The surface this binder covers belongs to a META domain-containing protein from Rhodobacterales. It centers on a loop carrying tyrosine, proline and tryptophan in a row, bordered by another tyrosine, acidic side chains and a threonine-bearing loop. The binder, a 75-residue minibinder, meets it mainly with its fourth and fifth helices.

Target sequence: MKYLICAAALVTLFSGCKKDETVRAYGGGDATWKLVELNGTTFAADATIAFPEKGKITGTGPCNEFASTIEVPYPWFKAGQIQSSRKACPALAAETAYFRALTDATLVEVSDQVMILSNTDGLSLVFKALEQ

Starting binder: GVEELKEYFSEEEVEMFKKVLSEEDLRELVKYRKKLTKANTKEFKVILRLAKRGRISRKYARRNLRGLIEQVAAQ

The two are predicted to dock like this:
């Protein structure tokens, strides 16, 4: 009984202090990231991603700002449903490809100023850290 | 034995398995090696690379590798 009492008291006092194990804690939170390559091809349009808070993804596609979620631990990646405005612009096809690729990514690696999203089916997104 | 993992992994990767995995986990990986695919070996290789570079701890890598071995075994 004493272990249950102590555990319950600790959980109630610190339930909101869960450790961040996502990519954010492993360098992802240190920058806003600009997409520079998609599947080995230069991505000419402006596209970004950031991890501003635990469990949150924000960014910009070529046409729209977007938000999503991330709850899986590093080095795993799983973007929740992407929520974006619905502006059209000349680069909308590139934006669609970017959002689709984010949805399909299952792995993330961060090394210095480079972040790579990938999966086991040949997907690759290469990001560079934006300067401060 | 463990040398049979070289059908799927480089010599360096096999040495990293020896450093990170318990003997029991290593035997399980060898036991189920023929269920390995290109897709799931990529997942192992990402974890090993991060552990080798010091981006994740050896304990954290072992936890993730054990989970992957269990997934392979369950196929």
């Amino acid at each position: 009984m004493k272990y249950l009492i102590c555990a319950a008291a600790l959980v109630t006092l610190f339930s909101g202090c869960k450790k961040d194990e996502t990519v954010r804690a492993y360098g992802g939170g240190d920058a806003t990231w600009k997409l520079v390559e998609l599947n080995g091809t230069t991505f000419a349009a402006d596209a970004t991603i950031a991890f501003p808070e635990k469990g949150k993804i924000t960014g910009t596609g070529p046409c729209n700002e977007f938000a999503s979620t991330i709850e899986v631990p590093y080095p795993w990646f799983k973007a929740g449903q992407i929520q974006s405005s619905r502006k059209a612009c000349p680069a909308l096809a590139a934006e669609t490809a970017y959002f689709r690729a984010l949805t399909d990514a299952t792995l993330v690696e961060v090394s210095d100023q480079v972040m790579i999203l990938s999966n086991t089916d040949g997907l690759s997104l290469v990001f560079k850290a934006l300067e401060q | 034995g463990v040398e049979e993992l070289k059908e799927y992994f480089s010599e360096e990767e096999v040495e990293m398995f020896k450093k990170v995995l318990s003997e029991e986990d290593l035997r399980e990986l060898v036991k189920y090696r023929k269920k390995l695919t290109k897709a799931n070996t990529k997942e192992f290789k990402v974890i090993l690379r991060l552990a080798k570079r010091g981006r994740i701890s050896r304990k954290y890598a072992r936890r993730n590798l054990r989970g992957l071995i269990e997934q392979v075994a369950a196929q």

None of these binders has been made or tested, so every structure and outcome is computed. Each step mutates the baseline, the best binder so far, and is compared with it. All mutations are in the binder, and target residues are marked as such.

Step 1. How should a variant with glutamate 43 to tryptophan, leucine 50 to methionine and tyrosine 60 to leucine rank in predicted binding?

Prediction: Below the baseline, with no reliable placement on the target. In the baseline, Glu43 lies against target Trp76 and Thr120, Leu50 covers target Tyr74 and Pro75, and Tyr60 hydrogen-bonds to the target Tyr74 backbone. Leucine's side chain cannot make that bond, and tryptophan may be too bulky at 43.

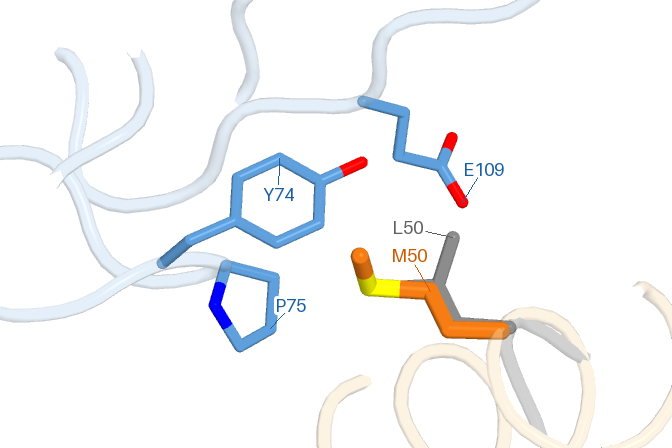
Leucine 50 to methionine, overlaid on the baseline pose near target Tyr74, Pro75 and Glu109, with the old side chain gray, the new one orange and target residues blue. Throughout, dashed lines are the polar contacts of just the one model drawn; the description keeps to bonds found in a majority of the models.

Step 2. Are methionine 16 to valine, threonine 41 to valine and asparagine 64 to leucine predicted to strengthen or weaken binding?

Prediction: To strengthen it greatly, and this becomes the baseline. Asn64, in helix 5, hydrogen-bonds to target Trp76, whereas Leu64 only grazes target Pro73 through Trp76. Lys42 also shifts its backbone hydrogen bond from target Asn119 to Thr120. A nonpolar side chain may suit this ring-rich loop, but such light contact hardly explains the gain. Positions 16 and 41 make no steady target contact, though they could contribute through the fold.

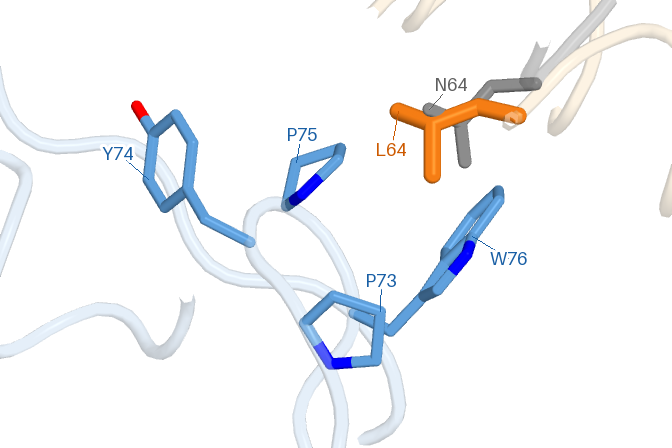
Asparagine 64 to leucine, with target Pro73, Tyr74, Pro75 and Trp76.

Step 3. Is a variant with lysine 42 to serine, valine 46 to phenylalanine and leucine 50 to methionine likely to gain or lose affinity?

Prediction: Likely to lose a great deal, and its position is uncertain. Val46 and Leu50, a turn apart on helix 4, both rest on target Pro75, where phenylalanine may crowd the fit. Serine is probably too short to replace Lys42's bond to target Thr120.

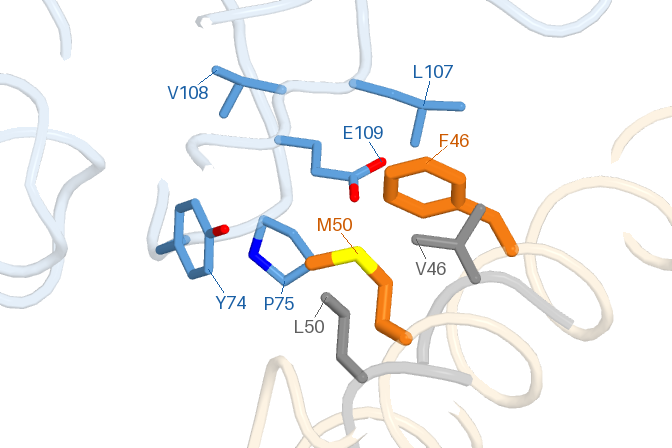
Valine 46 to phenylalanine and leucine 50 to methionine, with target Tyr74, Pro75, Leu107, Val108 and Glu109.

Step 4. Are lysine 42 to arginine, arginine 49 to proline and arginine 63 to glutamine tolerated without loss of predicted affinity?

Prediction: No, much is lost, and no dependable complex emerges. Arg49 and Arg63 form salt bridges with target Glu109 and Glu21 respectively, which neutral replacements cannot make. Proline probably also distorts helix 4, obscuring any effect of the charge-preserving mutation at 42.

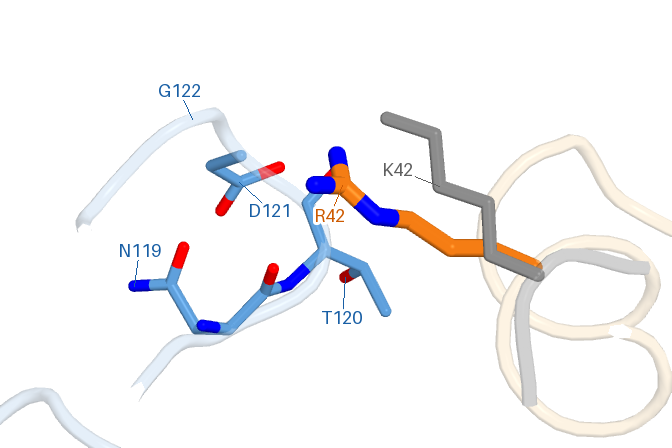
Lysine 42 to arginine, overlaid on the baseline pose near target Asn119, Thr120, Asp121 and Gly122.

Step 5. Are aspartate 25 to glutamate, lysine 59 to glycine and glutamine 71 to methionine an upgrade for predicted binding?

Prediction: Yes, and all three are carried forward. Position 25, in helix 3, and positions 59 and 71, in helix 5, have no steady target contact before or after. Elsewhere, Val46 now reaches target Glu109, and Lys42's bond returns to the target Asn119 backbone. The benefit seems indirect, and the contacts do not reveal its source.

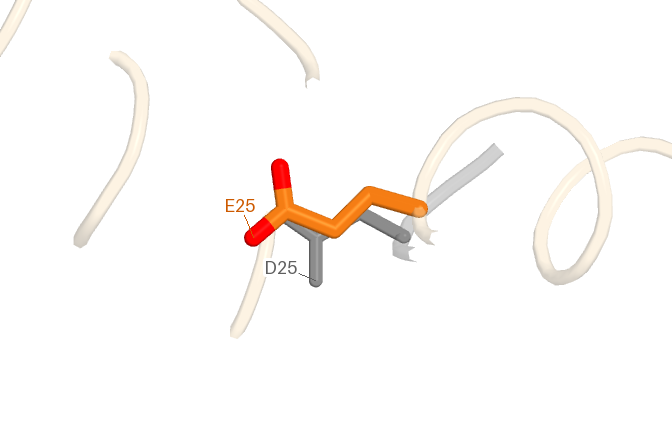
Aspartate 25 to glutamate, with no target residue near enough to draw.

Step 6. Do glutamate 43 to alanine, leucine 50 to valine and leucine 68 to valine make a gain, a loss or no difference in predicted binding?

Prediction: A large loss, with no clear docking arrangement. Glu43 and Leu68 contact target Trp76 from separate helices, while Leu50 covers target Tyr74 and Pro75. Every replacement is shorter, so gaps plausibly open along the central loop.

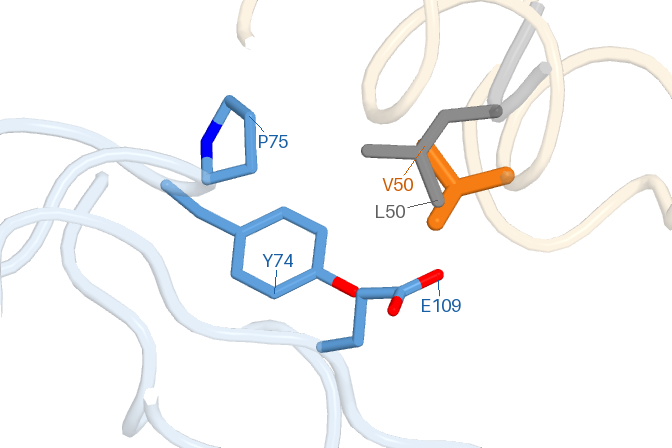
Leucine 50 to valine, with target Tyr74, Pro75 and Glu109.

Step 7. Where should a variant with lysine 42 to alanine and leucine 68 to methionine rank in predicted binding?

Prediction: Far below the baseline, and it cannot be placed with certainty. Alanine lacks the amine that bonds to the target Asn119 backbone and most of the chain that lies on target Thr120. Methionine stays nonpolar but may fit target Trp76 less well than branched leucine.

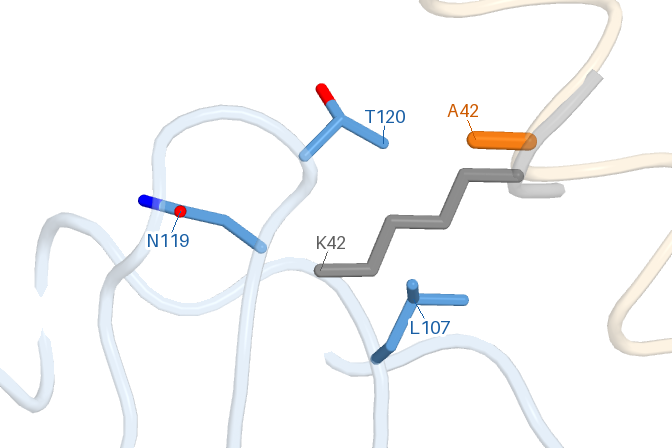
Lysine 42 to alanine, with target Leu107, Asn119 and Thr120.

Step 8. Are alanine 39 to threonine, glutamate 43 to glutamine and leucine 50 to phenylalanine predicted to strengthen or weaken binding?

Prediction: To weaken it sharply, leaving the binding geometry unresolved. Ala39, in helix 4, sits against target Thr120, perhaps with little spare room. Glutamine keeps Glu43's length but drops its charge, and phenylalanine may be a poor shape for Leu50's place on target Tyr74 and Pro75.

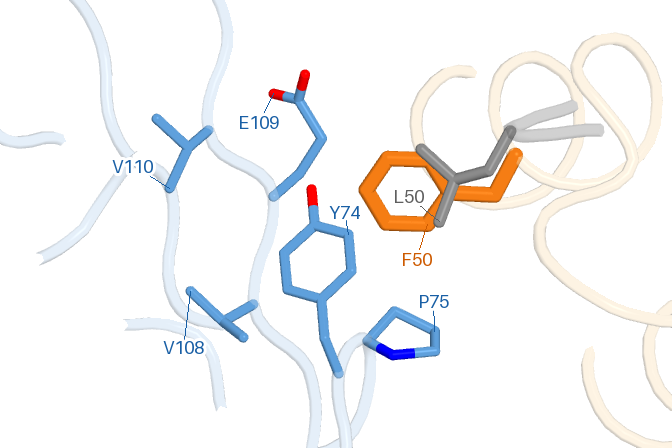
Leucine 50 to phenylalanine, with target Tyr74, Pro75, Val108, Glu109 and Val110.

Step 9. Is a variant with alanine 39 to aspartate and leucine 50 to glutamine likely to gain or lose affinity?

Prediction: Likely to lose it, despite new polar contacts. Asp39 hydrogen-bonds to target Thr120 but sits near the like charge of target Asp121. Gln50 hydrogen-bonds to target Tyr74 and Glu109 but gives up Leu50's packing on target Pro75, which Ile47 now contacts. Arg53 gains a salt bridge to target Glu109, while Glu43 leaves target Trp76 and Thr120. Repulsion and altered packing may outweigh the added bonds.

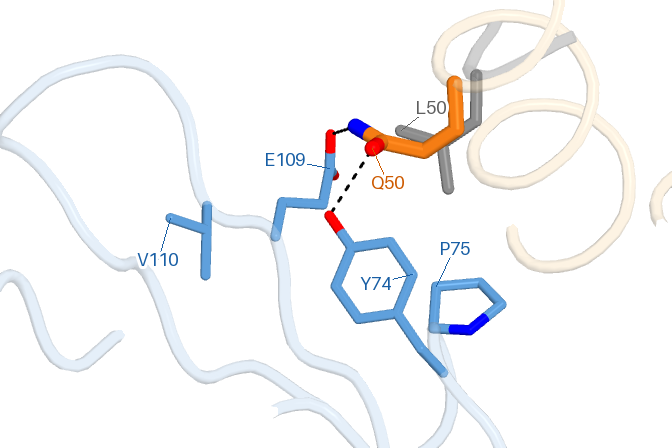
Leucine 50 to glutamine, with target Tyr74, Pro75, Glu109 and Val110.

Step 10. Are glutamate 43 to glycine, valine 46 to alanine and leucine 64 to glutamate tolerated without loss of predicted affinity?

Prediction: No, the loss is large, and the binder docks differently. Gly43 only brushes target Asp112, Ala46 lies on target Ser111 instead of Pro75 and Glu109, and Glu64 forms a salt bridge with target Lys128. Trimming two packing side chains and adding charge beside the central loop probably makes the original fit unfavorable.

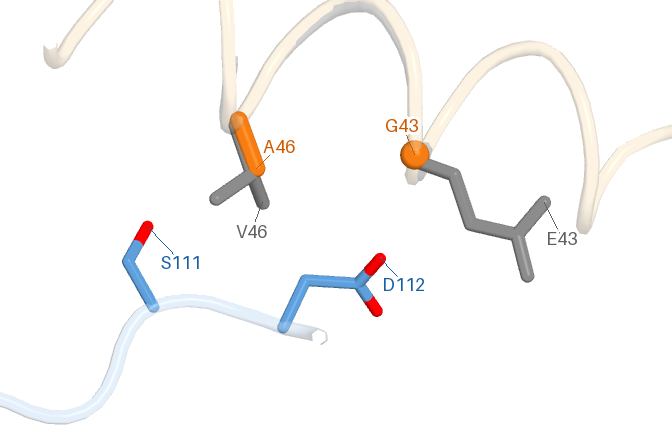
Valine 46 to alanine and glutamate 43 to glycine, with the baseline overlaid on the variant's pose near target Ser111 and Asp112.

Step 11. Are alanine 39 to isoleucine, isoleucine 56 to glutamate and leucine 68 to tyrosine an upgrade for predicted binding?

Prediction: No, a steep downgrade, with no trustworthy bound structure. Ile56, in the loop between helices 4 and 5, nestles against target Tyr26 and Tyr74, where burying a carboxylate would be costly. The other mutations add bulk against target Thr120 and Trp76.

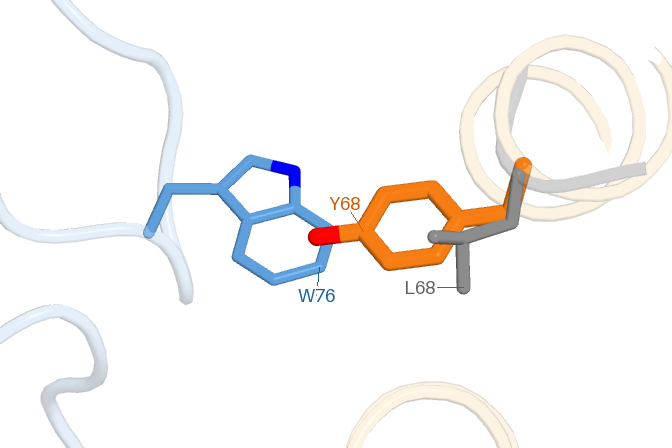
Leucine 68 to tyrosine, overlaid on the baseline pose near target Trp76.

Step 12. Do leucine 50 to phenylalanine, tyrosine 60 to glutamate and leucine 68 to methionine count as a predicted gain, a loss or neutral?

Prediction: A heavy loss, and the orientation is in doubt. Tyr60, in helix 5, lies against target Glu21 and bonds to the target Tyr74 backbone. Glutamate removes that ring and may repel Glu21, while the other mutations reshape the packing on target Pro75 and Trp76.

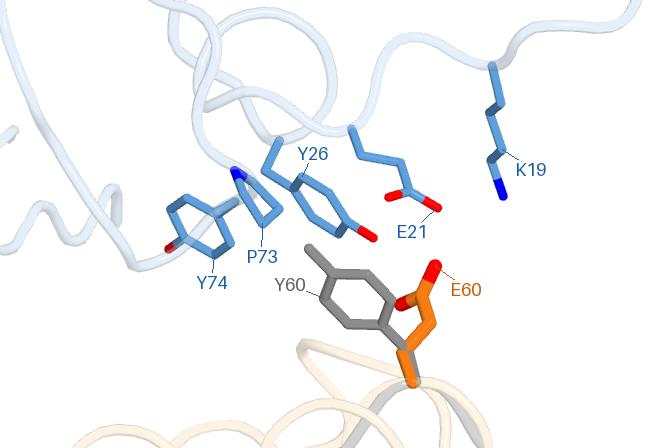
Tyrosine 60 to glutamate, overlaid on the baseline pose near target Lys19, Glu21, Tyr26, Pro73 and Tyr74.

Step 13. How should a variant with glutamate 4 to alanine and isoleucine 47 to valine rank in predicted binding?

Prediction: Above the baseline, which it replaces. Ile47, in helix 4, only skims target Pro75 and Trp76, whereas the smaller Val47 packs against Trp76, perhaps letting the helix seat better. Lys42's bond moves back to target Thr120, while Glu43 leaves that residue and Val46 leaves target Glu109. Position 4, in helix 1, makes no steady target contact, but its contribution cannot be excluded.

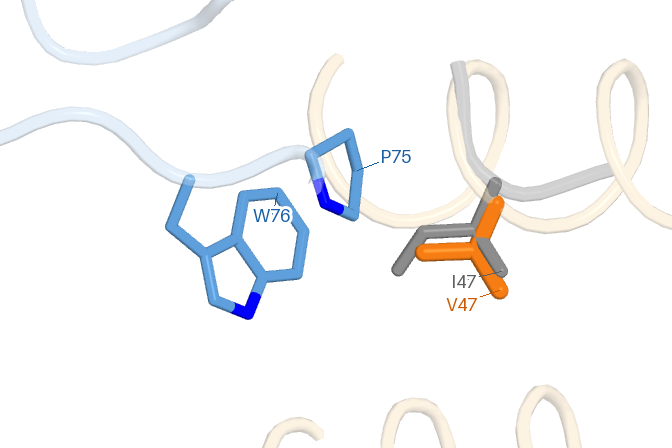
Isoleucine 47 to valine, with target Pro75 and Trp76.

Step 14. Are lysine 42 to alanine, leucine 50 to arginine and leucine 68 to phenylalanine predicted to strengthen or weaken binding?

Prediction: To weaken it greatly, with no settled placement. Leu50 now touches target Pro75 and Glu109. Arginine might pair with that glutamate but seems a poor cover for proline. Alanine also removes Lys42's bond to target Thr120, and phenylalanine may crowd target Trp76.

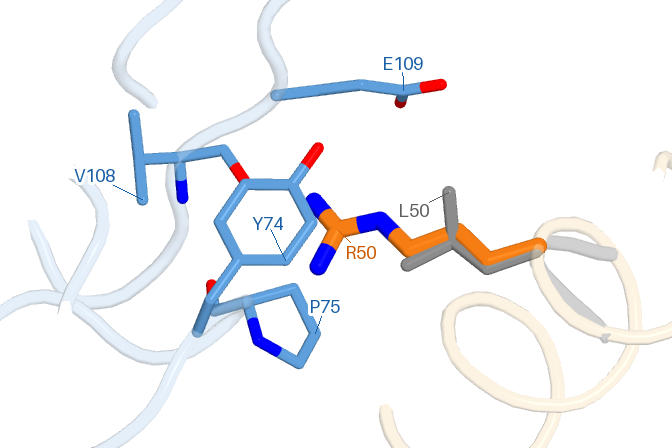
Leucine 50 to arginine, overlaid on the baseline pose near target Tyr74, Pro75, Val108 and Glu109.

Step 15. Is a variant with alanine 39 to lysine and lysine 42 to serine likely to gain or lose affinity?

Prediction: Likely to lose it. Both new side chains make only glancing contact with target Thr120, and Lys42's backbone bond is gone, so lysine a turn earlier appears to be no substitute. Arg53 gains a salt bridge to target Glu109, but Tyr60 loses its packing on target Tyr26.

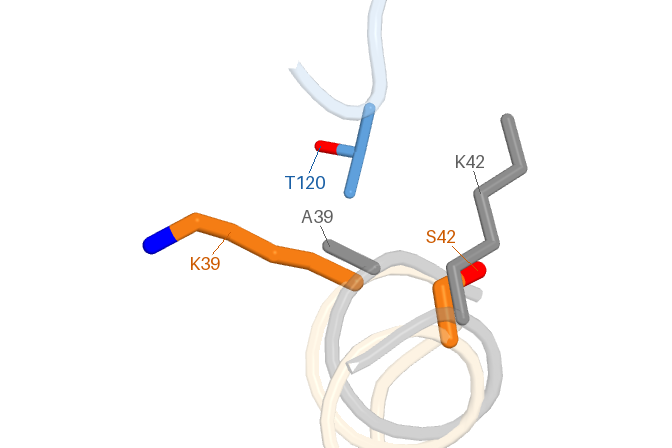
Lysine 42 to serine and alanine 39 to lysine, with target Thr120.

Step 16. Are arginine 49 to lysine and tyrosine 60 to valine tolerated without loss of predicted affinity?

Prediction: No, it falls sharply, and the modelled complex is unreliable. In this baseline, Tyr60 packs against target Glu21, Tyr26 and Tyr74 and hydrogen-bonds to the Glu21 and Tyr74 backbones. Valine has neither its reach nor its hydroxyl. Lysine keeps Arg49's charge but may pair less well with target Glu109.

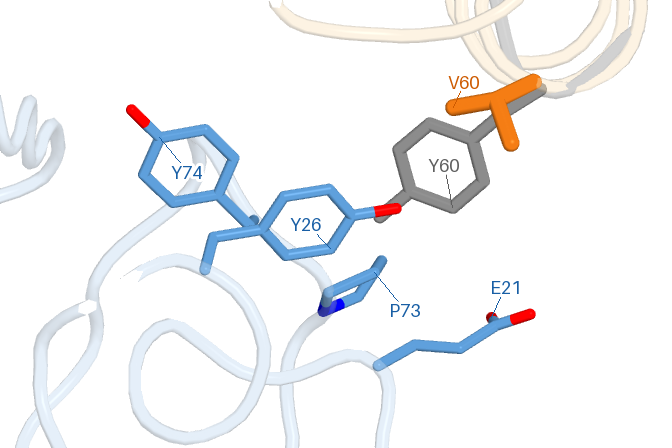
Tyrosine 60 to valine, overlaid on the baseline pose near target Glu21, Tyr26, Pro73 and Tyr74.

Step 17. Are alanine 39 to glycine, glutamate 43 to aspartate and isoleucine 56 to valine an upgrade for predicted binding?

Prediction: No, a major downgrade, without a convincing docked structure. Each side chain loses one carbon, at contacts with target Thr120, Trp76 and the Tyr26–Tyr74 pair respectively. Small gaps may add up, and glycine and aspartate could also loosen helix 4.

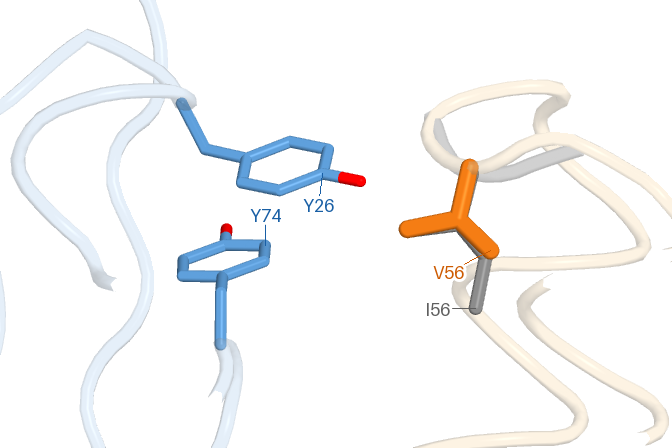
Isoleucine 56 to valine, overlaid on the baseline pose near target Tyr26 and Tyr74.

Step 18. Are arginine 49 to histidine and leucine 50 to phenylalanine a gain, a loss or neutral for predicted binding?

Prediction: A large loss, with the binder's position unclear. Histidine, shorter and mostly uncharged, is unlikely to sustain Arg49's salt bridge to target Glu109. Phenylalanine may again fit poorly against target Pro75.

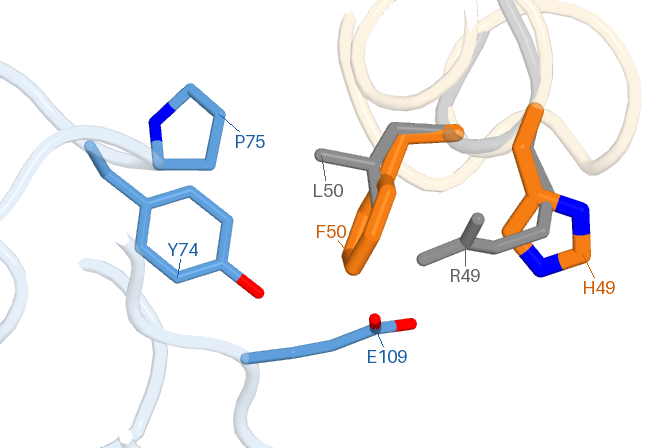
Leucine 50 to phenylalanine and arginine 49 to histidine, overlaid on the baseline pose near target Tyr74, Pro75 and Glu109.

The best design overall comes from step 13 and also carries the mutations of steps 2 and 5. It is predicted to bind far better than the starting binder, and its interface is modelled with confidence.

Final binder: GVEALKEYFSEEEVEVFKKVLSEEELRELVKYRKKLTKANVKEFKVVLRLAKRGRISRGYARRLLRGLIEMVAAQ

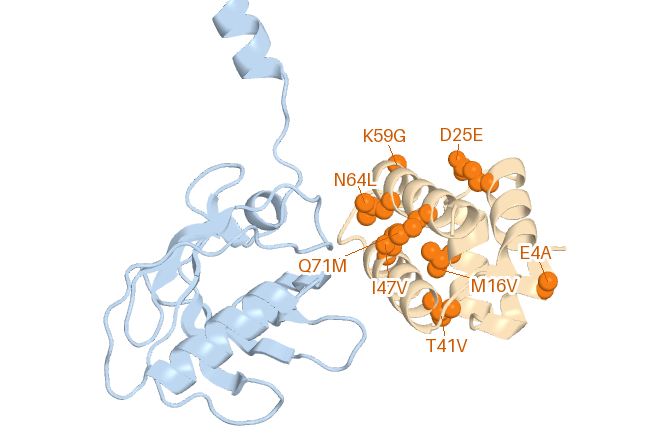
The whole final complex, with the target pale blue, the binder pale orange and side chains that differ from the start as orange spheres.

The predictions favor a binder that covers the target's central loop with modestly sized nonpolar side chains: Val46 and Leu50 on target Pro75, Val47 and Leu68 on target Trp76, Ile56 against target Tyr26 and Tyr74, and Leu64 lightly alongside. Glu43 also packs on target Trp76, while Tyr60 supplies both a ring and hydrogen bonds to the target backbone. At the edges, they favor Arg49 and Arg63 opposite target Glu109 and Glu21, with small Ala39 and long Lys42 at target Thr120.

They disfavor added bulk at 39, 46 and 68, shortening at 42, 43 and 56, and loss of Tyr60 or either arginine. Negative charge at 39, 56, 60 or 64 appears only in poorer variants, as does every replacement tried for Leu50. Because mutations always come in groups, these preferences are inferences, and no single mutation's effect is isolated.